Designing a nanobody against an SseB N-terminal domain-containing protein

The target is an SseB protein N-terminal domain-containing protein, or possibly one domain of it: MFKKLKQKSLQKQTERNIRQRDASQVNEPLTKLGLLVDESEFQDFEELYDFSMLLGIQRKDVKVFSFLPTKQKLPSLRQNQIYHKDFTWKGEIHNQNAREFLEMPFDVLIGYYKGSHEFLDLMVSASKAKFKVGVARADPRFYDLIIEIEPEEISAFKTELKKYLKILKKIS

The starting binder is a nanobody: EVQLVESGGGLVQPGRSLTLSCAASGFTFSDYVMGWYRQAPGKQRELVAAIGNRVILIADSVKGRFTISRDNAKNSIYLQMNSLRPEDTALYYCAAALDGLNFQYWGQGTQVTVSS

Structure prediction before any mutation:
Amino acid sequence: MFKKLKQKSLQKQTERNIRQRDASQVNEPLTKLGLLVDESEFQDFEELYDFSMLLGIQRKDVKVFSFLPTKQKLPSLRQNQIYHKDFTWKGEIHNQNAREFLEMPFDVLIGYYKGSHEFLDLMVSASKAKFKVGVARADPRFYDLIIEIEPEEISAFKTELKKYLKILKKIS
Amino acid sequence: EVQLVESGGGLVQPGRSLTLSCAASGFTFSDYVMGWYRQAPGKQRELVAAIGNRVILIADSVKGRFTISRDNAKNSIYLQMNSLRPEDTALYYCAAALDGLNFQYWGQGTQVTVSS
Repeated sequence: MFKKLKQKSLQKQTERNIRQRDASQVNEPLTKLGLLVDESEFQDFEELYDFSMLLGIQRKDVKVFSFLPTKQKLPSLRQNQIYHKDFTWKGEIHNQNAREFLEMPFDVLIGYYKGSHEFLDLMVSASKAKFKVGVARADPRFYDLIIEIEPEEISAFKTELKKYLKILKKIS
Repeated sequence: EVQLVESGGGLVQPGRSLTLSCAASGFTFSDYVMGWYRQAPGKQRELVAAIGNRVILIADSVKGRFTISRDNAKNSIYLQMNSLRPEDTALYYCAAALDGLNFQYWGQGTQVTVSS
């Protein structure tokens, strides 16, 4: 019962964020890359930071933020982690590091999680990123580009991502 | 012979909806990336949406309002256009590319006019 109310509230906030998105800068070239991941699906963060080499940007310009699928009441979170209790009943995000991540004007943000995820969908929708990329079964309302490849197939994803970012003139 | 035939254009009031269709023939449809482009008077042709086996691309100016879909059994793509605005007025083209967005086949276009 309370889980359903929270889920509905998060969905309403996600829909508000979609309507309010400023997309005037979607054509900017890639320098700063953000990634949002679900730790239940993908844990090889070095592969994510290695996008810097693939895409010709500096490693320090790649930021990764993850959702931790823990049921612990008071977990010790890393600076780049969020969990379900950081989202309020009104759909607000009470995690300062997450709010700072979402305010960063990434040139590209990748929602690196398959299908729907009530918390990560909200974060993608709230991000100030200029261009948003999804993976397999991503909701097209949140994303400018969807590459229908499972997160587990990261080499195939990297190949298609580089191809389309080059075609879109975000990288050379 | 490759053919791309658009249909479904017309004159509509702002806030209304249209569905564009593109029927394709003369190539193995499932191998191609299909796209919708539009060109307004005095403007450059712009990509509206594209759909392939592994890719969906949606232009920012129509996201949330337009949906691209594909039916491989009918060799067709569709563009569902909701909440139409006067700035959506354009000639809409269907296009096909074997790889990426290097569109080599084009339809003749169907006119969409959004006006009071």

Numbering runs sequentially along each chain, without an antibody numbering scheme. The binder has 116 residues, so any higher number belongs to the target. All structures and binding outcomes here are computed predictions, and none comes from an experiment.

The site centers on a target strand and nearby helices. The binder's CDR2 loop lies along that strand, with backbone hydrogen bonds to the target's Asp144, Ile146 and Glu148, while CDR3 reaches Ile167. Each variant is made from the working design, the best so far, which at first is the starting nanobody.

What happens with R54Q and V55T, where the binder's Arg54 rests on the target's Ile149 and pairs backbones with Glu148, and its Val55 meets Tyr164? Computed binding goes down sharply, and no reliable pose emerges. A polar threonine may suit this greasy spot poorly, but either edit could be responsible.

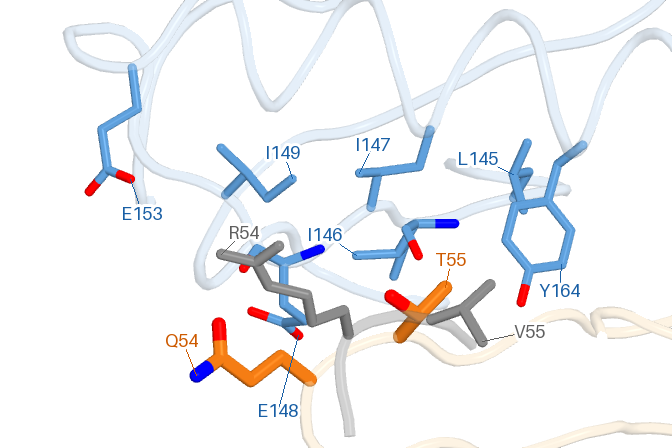
R54Q and V55T are laid onto the earlier pose, with old side chains gray, new ones orange, and target residues, including Ile149 and Tyr164, blue. These views use one predicted model apiece and draw its polar contacts as dashes; the text goes by what most predictions agree on, which may be fewer bonds.

How about I58Y with G100S? The binder's Ile58 touches Pro140 and pairs backbones with Asp144, while Gly100 grazes Tyr164 and Ile167. The pair is predicted to boost binding, and both edits enter the working design. Tyr58 keeps the old contacts, and Ser100 brushes Ile167. Elsewhere, Val55 gains the target's Leu145 and Ile147, and Leu57 gains Phe131. CDR2 may be seated more snugly, though neither edit can be credited alone.

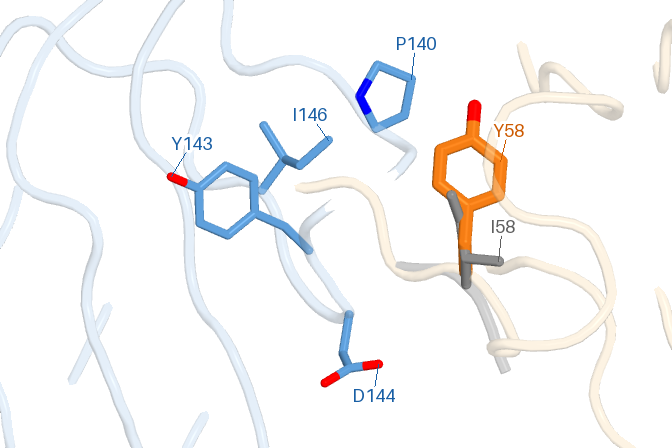
I58Y is shown with the target's Pro140 and Asp144.

The binder's Gly52 only skims Tyr164, as Ser100 does Ile167, so what do G52F and S100N do? They are predicted to diminish binding greatly, leaving the binder's placement uncertain. A ring may not fit where glycine was, although the asparagine could also matter.

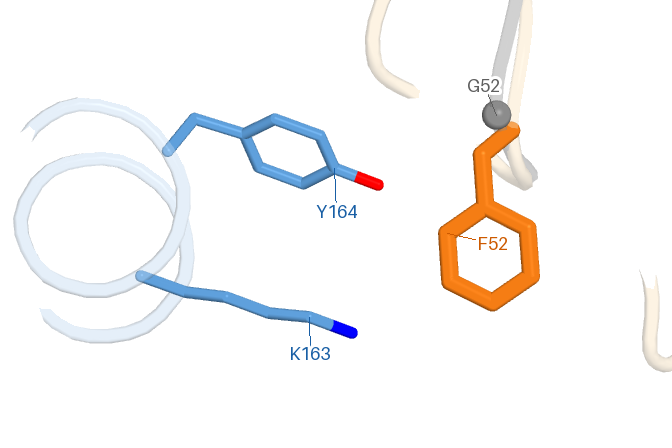
G52F appears beside the target's Lys163 and Tyr164.

What does V55Y do, given that the binder's valine nestles among Leu145, Ile147 and Tyr164? Computed binding goes far down, with no dependable pose. This hydrophobic hollow is probably too small for tyrosine.

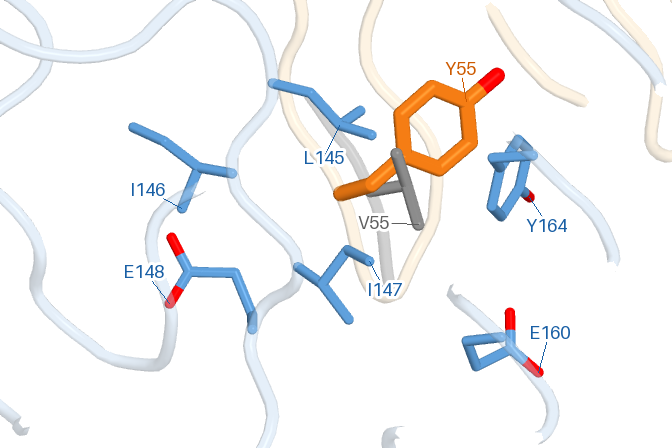
V55Y is drawn with the target's Leu145, Ile147 and Tyr164.

What about V55L in the same hollow, together with I56Y, where the binder's isoleucine pairs backbones with Ile146? This variant is predicted to diminish binding steeply. Leu55 keeps Leu145 and Tyr164 but loses Ile147, and Leu57 leaves Phe131. Tyr56 retains the backbone bond and adds contact with Glu148. Leucine's different shape may unseat the loop, but the two effects cannot be separated.

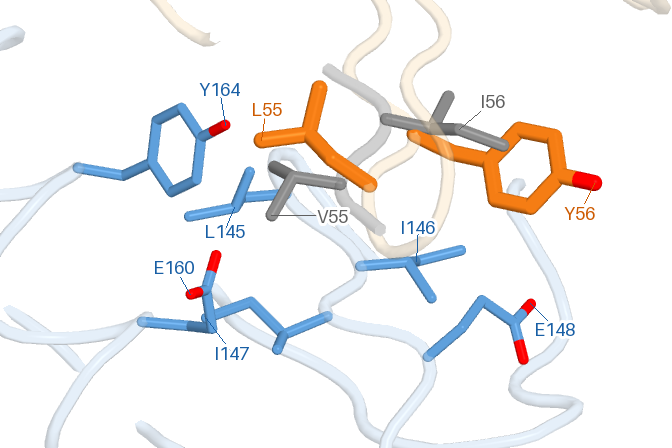
V55L and I56Y are shown with the target's Leu145 to Glu148 and Tyr164.

In the binder's CDR3, Asp99 forms a salt bridge with Lys163, and Leu101 lies against Ile167 and Leu168. How do D99P and L101I fare? Computed binding goes down heavily, and the pose is unresolved. Proline removes the charge and restricts the backbone, while isoleucine branches earlier than leucine. Either might disturb the loop.

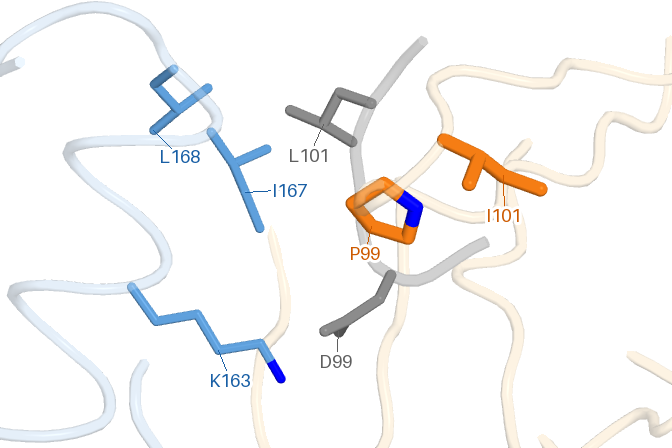
D99P and L101I are laid onto the earlier pose by the target's Lys163, Ile167 and Leu168.

What if that partner of the target's Lys163 changes alone, through D99S? The edit is predicted to diminish binding greatly. Ser99 only brushes Lys163 and Ile167, and Leu57 loses Phe131. Neutral serine cannot form the salt bridge, which suggests that the charge matters.

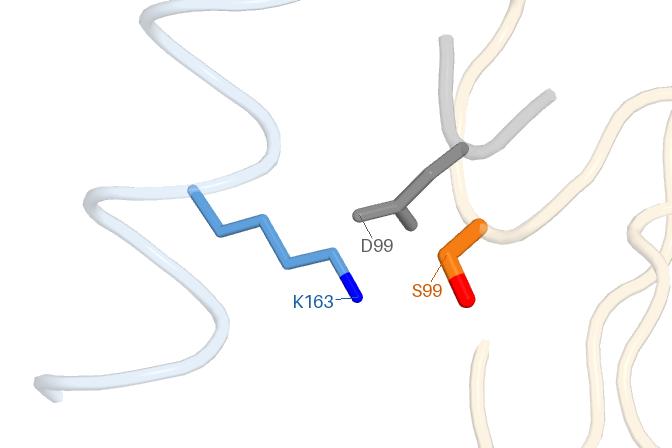
D99S is shown with the target's Lys163.

What follows from V55I, in the hollow by Leu145, Ile147 and Tyr164, plus S100Y, where the binder's serine grazes Ile167? Computed binding goes down a long way, without a trustworthy pose. Both edits add bulk, so crowding is plausible at either position.

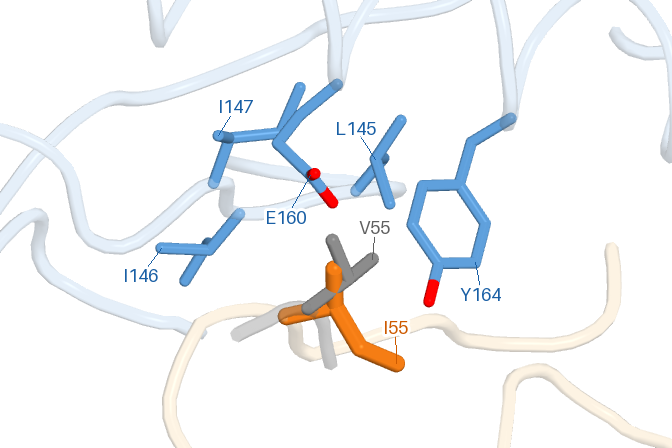
V55I appears with the target's Leu145, Ile147 and Tyr164.

The binder's Tyr58 leans on Pro140 and pairs backbones with Asp144, so how does another ring do in Y58H? It is predicted to diminish binding sharply. His58 holds the backbone bond but loses Pro140, and Leu57 parts from Phe131. Histidine offers less hydrophobic surface than tyrosine or isoleucine, which may affect how the loop settles.

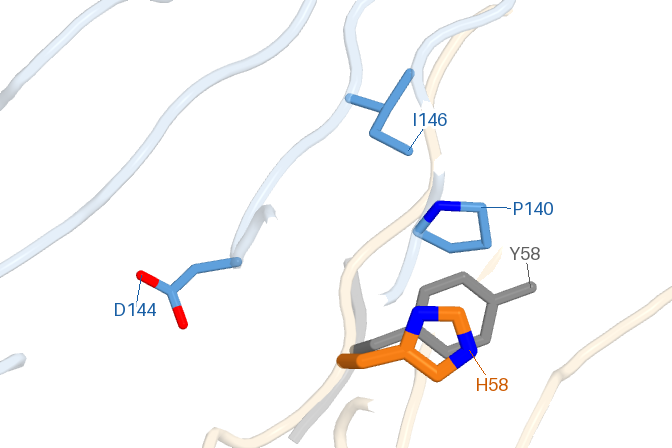
Y58H is drawn with the target's Pro140, Asp144 and Ile146.

What comes of I56V and D99W, which change the binder's backbone partner for Ile146 and its charge partner for Lys163? Computed binding goes far down, and no clear pose remains. Removing the acid is a likely contributor, as with D99S, while valine's share is unknown.

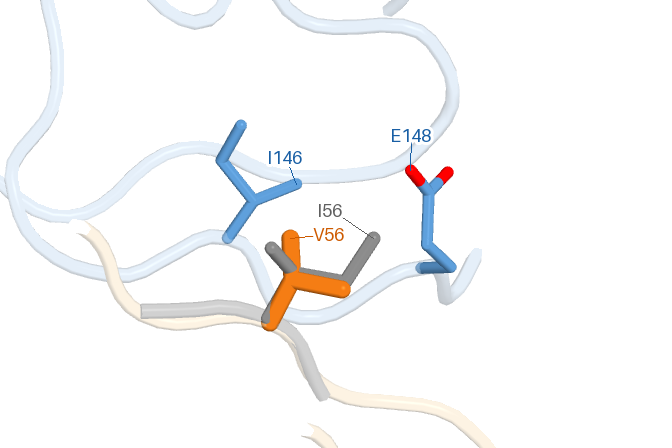
I56V is shown with the target's Ile146 and Glu148.

How does L101F fare where the binder's leucine meets Ile167 and Leu168? It is predicted to diminish binding. Phe101 touches both residues, but Val55 loses Ile147, and the binder's Lys63 loses Arg141. The rigid ring may nudge the rest of the binder out of place.

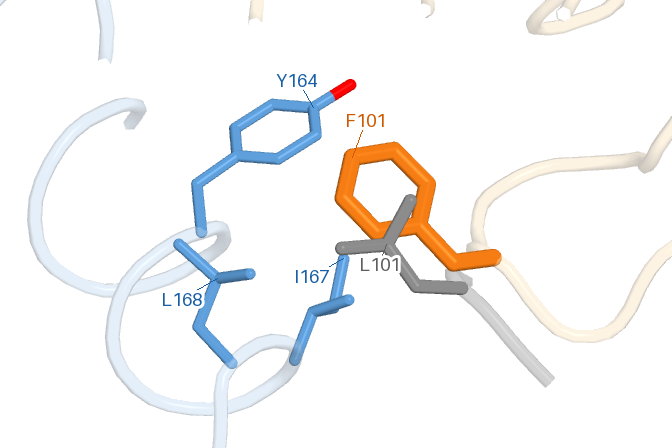
L101F appears with the target's Tyr164, Ile167 and Leu168.

The binder's Leu57 sits against Phe131 and Leu145, so what does L57V do? Computed binding goes down steeply. Val57 only skims Asp144 and Leu145, Val55 loses Leu145 and Ile147, and Lys63 loses Arg141. Valine seems too short to fill this hydrophobic patch.

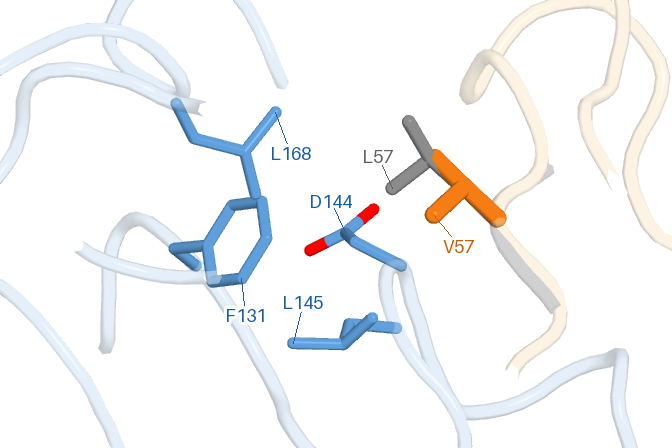
L57V is drawn with the target's Phe131, Asp144, Leu145 and Leu168.

What about G52L, at the binder glycine that just reaches Tyr164? This edit is predicted to diminish binding greatly. Leu52 presses on Tyr164 and hydrogen-bonds to it through its own backbone, but the salt bridge from Asp99 to Lys163 disappears. Bulk here may gain local contact at the expense of a more valuable interaction.

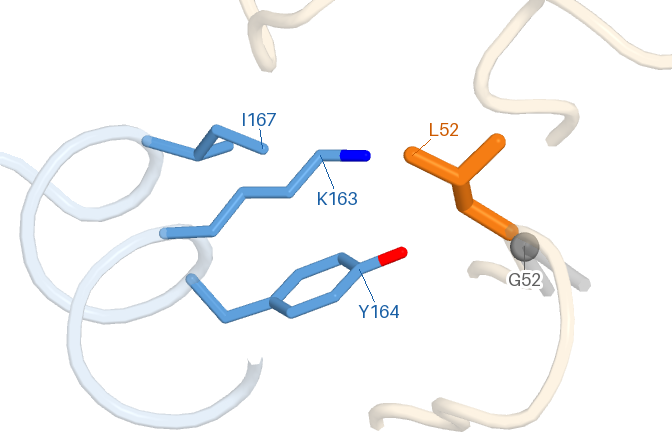
G52L is shown with the target's Lys163, Tyr164 and Ile167.

What if L101M replaces the binder's leucine against Ile167 and Leu168? Computed binding is essentially unchanged, and the working design keeps leucine. Met101 contacts Ile167 but not Leu168. Its flexible chain may be easier to accommodate than a ring.

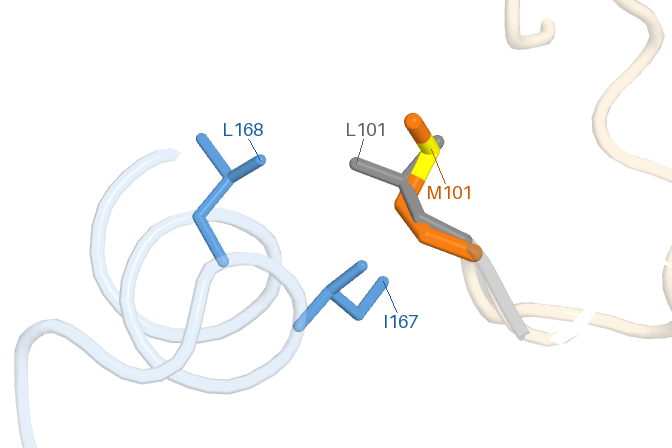
L101M appears with the target's Ile167 and Leu168.

How does I56M do, where the binder's isoleucine supplies a backbone bond to Ile146? Computed binding goes up, and the edit joins the working design. Met56 keeps that bond and also lies against Ile146 and Glu148, although Tyr58 loses Pro140 and Lys63 loses packing with Arg141 and Asp144. A long, unbranched side chain may drape well over the strand.

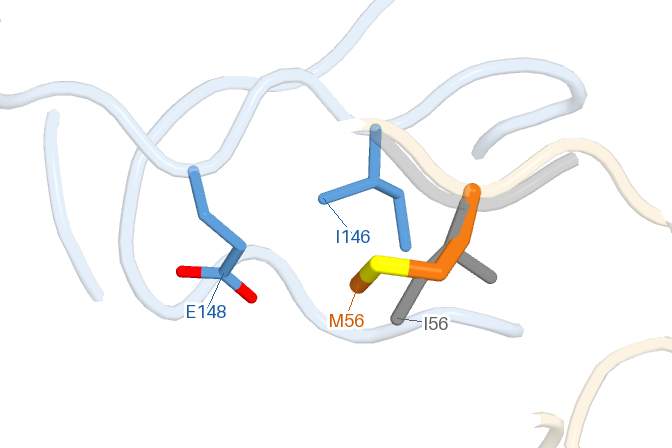
I56M is drawn with the target's Ile146 and Glu148.

What happens with R54I and S100G, when the binder's Arg54 meets Glu148 and Ile149 and its Ser100 lightly touches Ile167? Together they are predicted to diminish binding sharply. Ile54 keeps arginine's contacts and adds Glu160, while Gly100 still grazes Ile167. Tyr58 regains Pro140, and Leu101 loses Leu168. These contacts do not explain so large a drop. Losing a positive charge near the target's glutamates may matter, as may losing the serine.

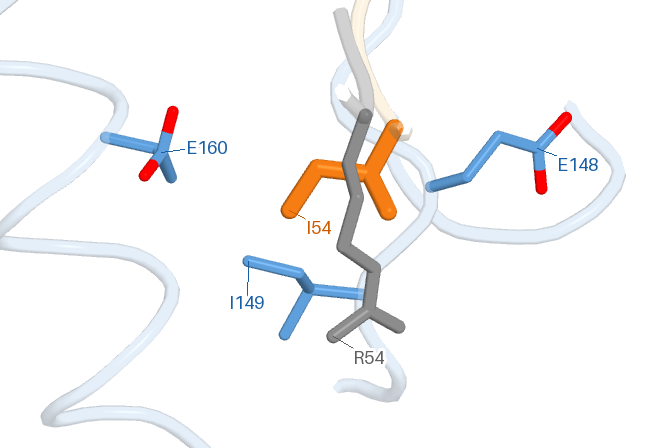
R54I is shown with the target's Glu148, Ile149 and Glu160.

In the binder's CDR1, Val33 makes only glancing contact with Tyr164, so what does V33I do? It is predicted to boost binding and is carried into the working design. Ile33 now rests against Tyr164, though Leu101 loses Leu168. The extra carbon probably closes a small gap beside the ring.

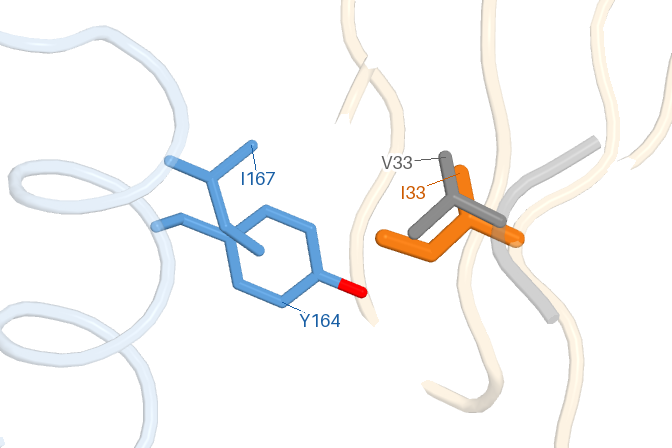
V33I appears with the target's Tyr164 and Ile167.

The best design overall carries V33I, I56M, I58Y and G100S. Its computed binding is far above that of the starting nanobody, and its interface is predicted with confidence.

Its sequence is: EVQLVESGGGLVQPGRSLTLSCAASGFTFSDYIMGWYRQAPGKQRELVAAIGNRVMLYADSVKGRFTISRDNAKNSIYLQMNSLRPEDTALYYCAAALDSLNFQYWGQGTQVTVSS

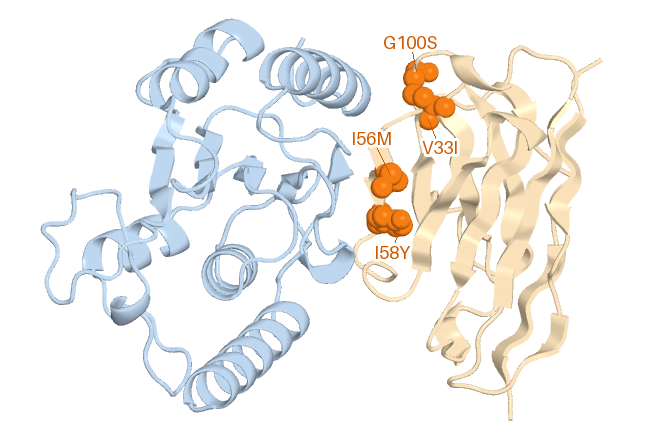
The whole final complex shows the target in pale blue and the binder in pale orange, with side chains that differ from the start as orange spheres.

For this target, the predictions favor a CDR2 whose backbone at positions 54, 56 and 58 pairs with the target's Glu148, Ile146 and Asp144. Around it they favor closely fitted hydrophobic side chains: a small Val55 among Leu145, Ile147 and Tyr164, a flexible Met56 across the strand, Leu57 reaching Phe131, Leu145 and Leu168, and Ile33 against Tyr164. In CDR3 they favor leucine or methionine at 101, beside Ile167, and aspartate at 99, although its salt bridge is not among the final design's modelled contacts. Arg54 and Ser100 are reasonable to keep, but their support comes only from paired edits. At the rim of the modelled interface, the binder's Asp60 and Lys63 form salt bridges with the target's Arg21 and Asp144, and no variant tests their value.

The predictions disfavor bulk at binder position 52, a shorter side chain at 57, histidine in place of Tyr58, removal of the acid at 99 and phenylalanine at 101. They also disfavor every variant that replaces Val55, though only tyrosine is tested there alone.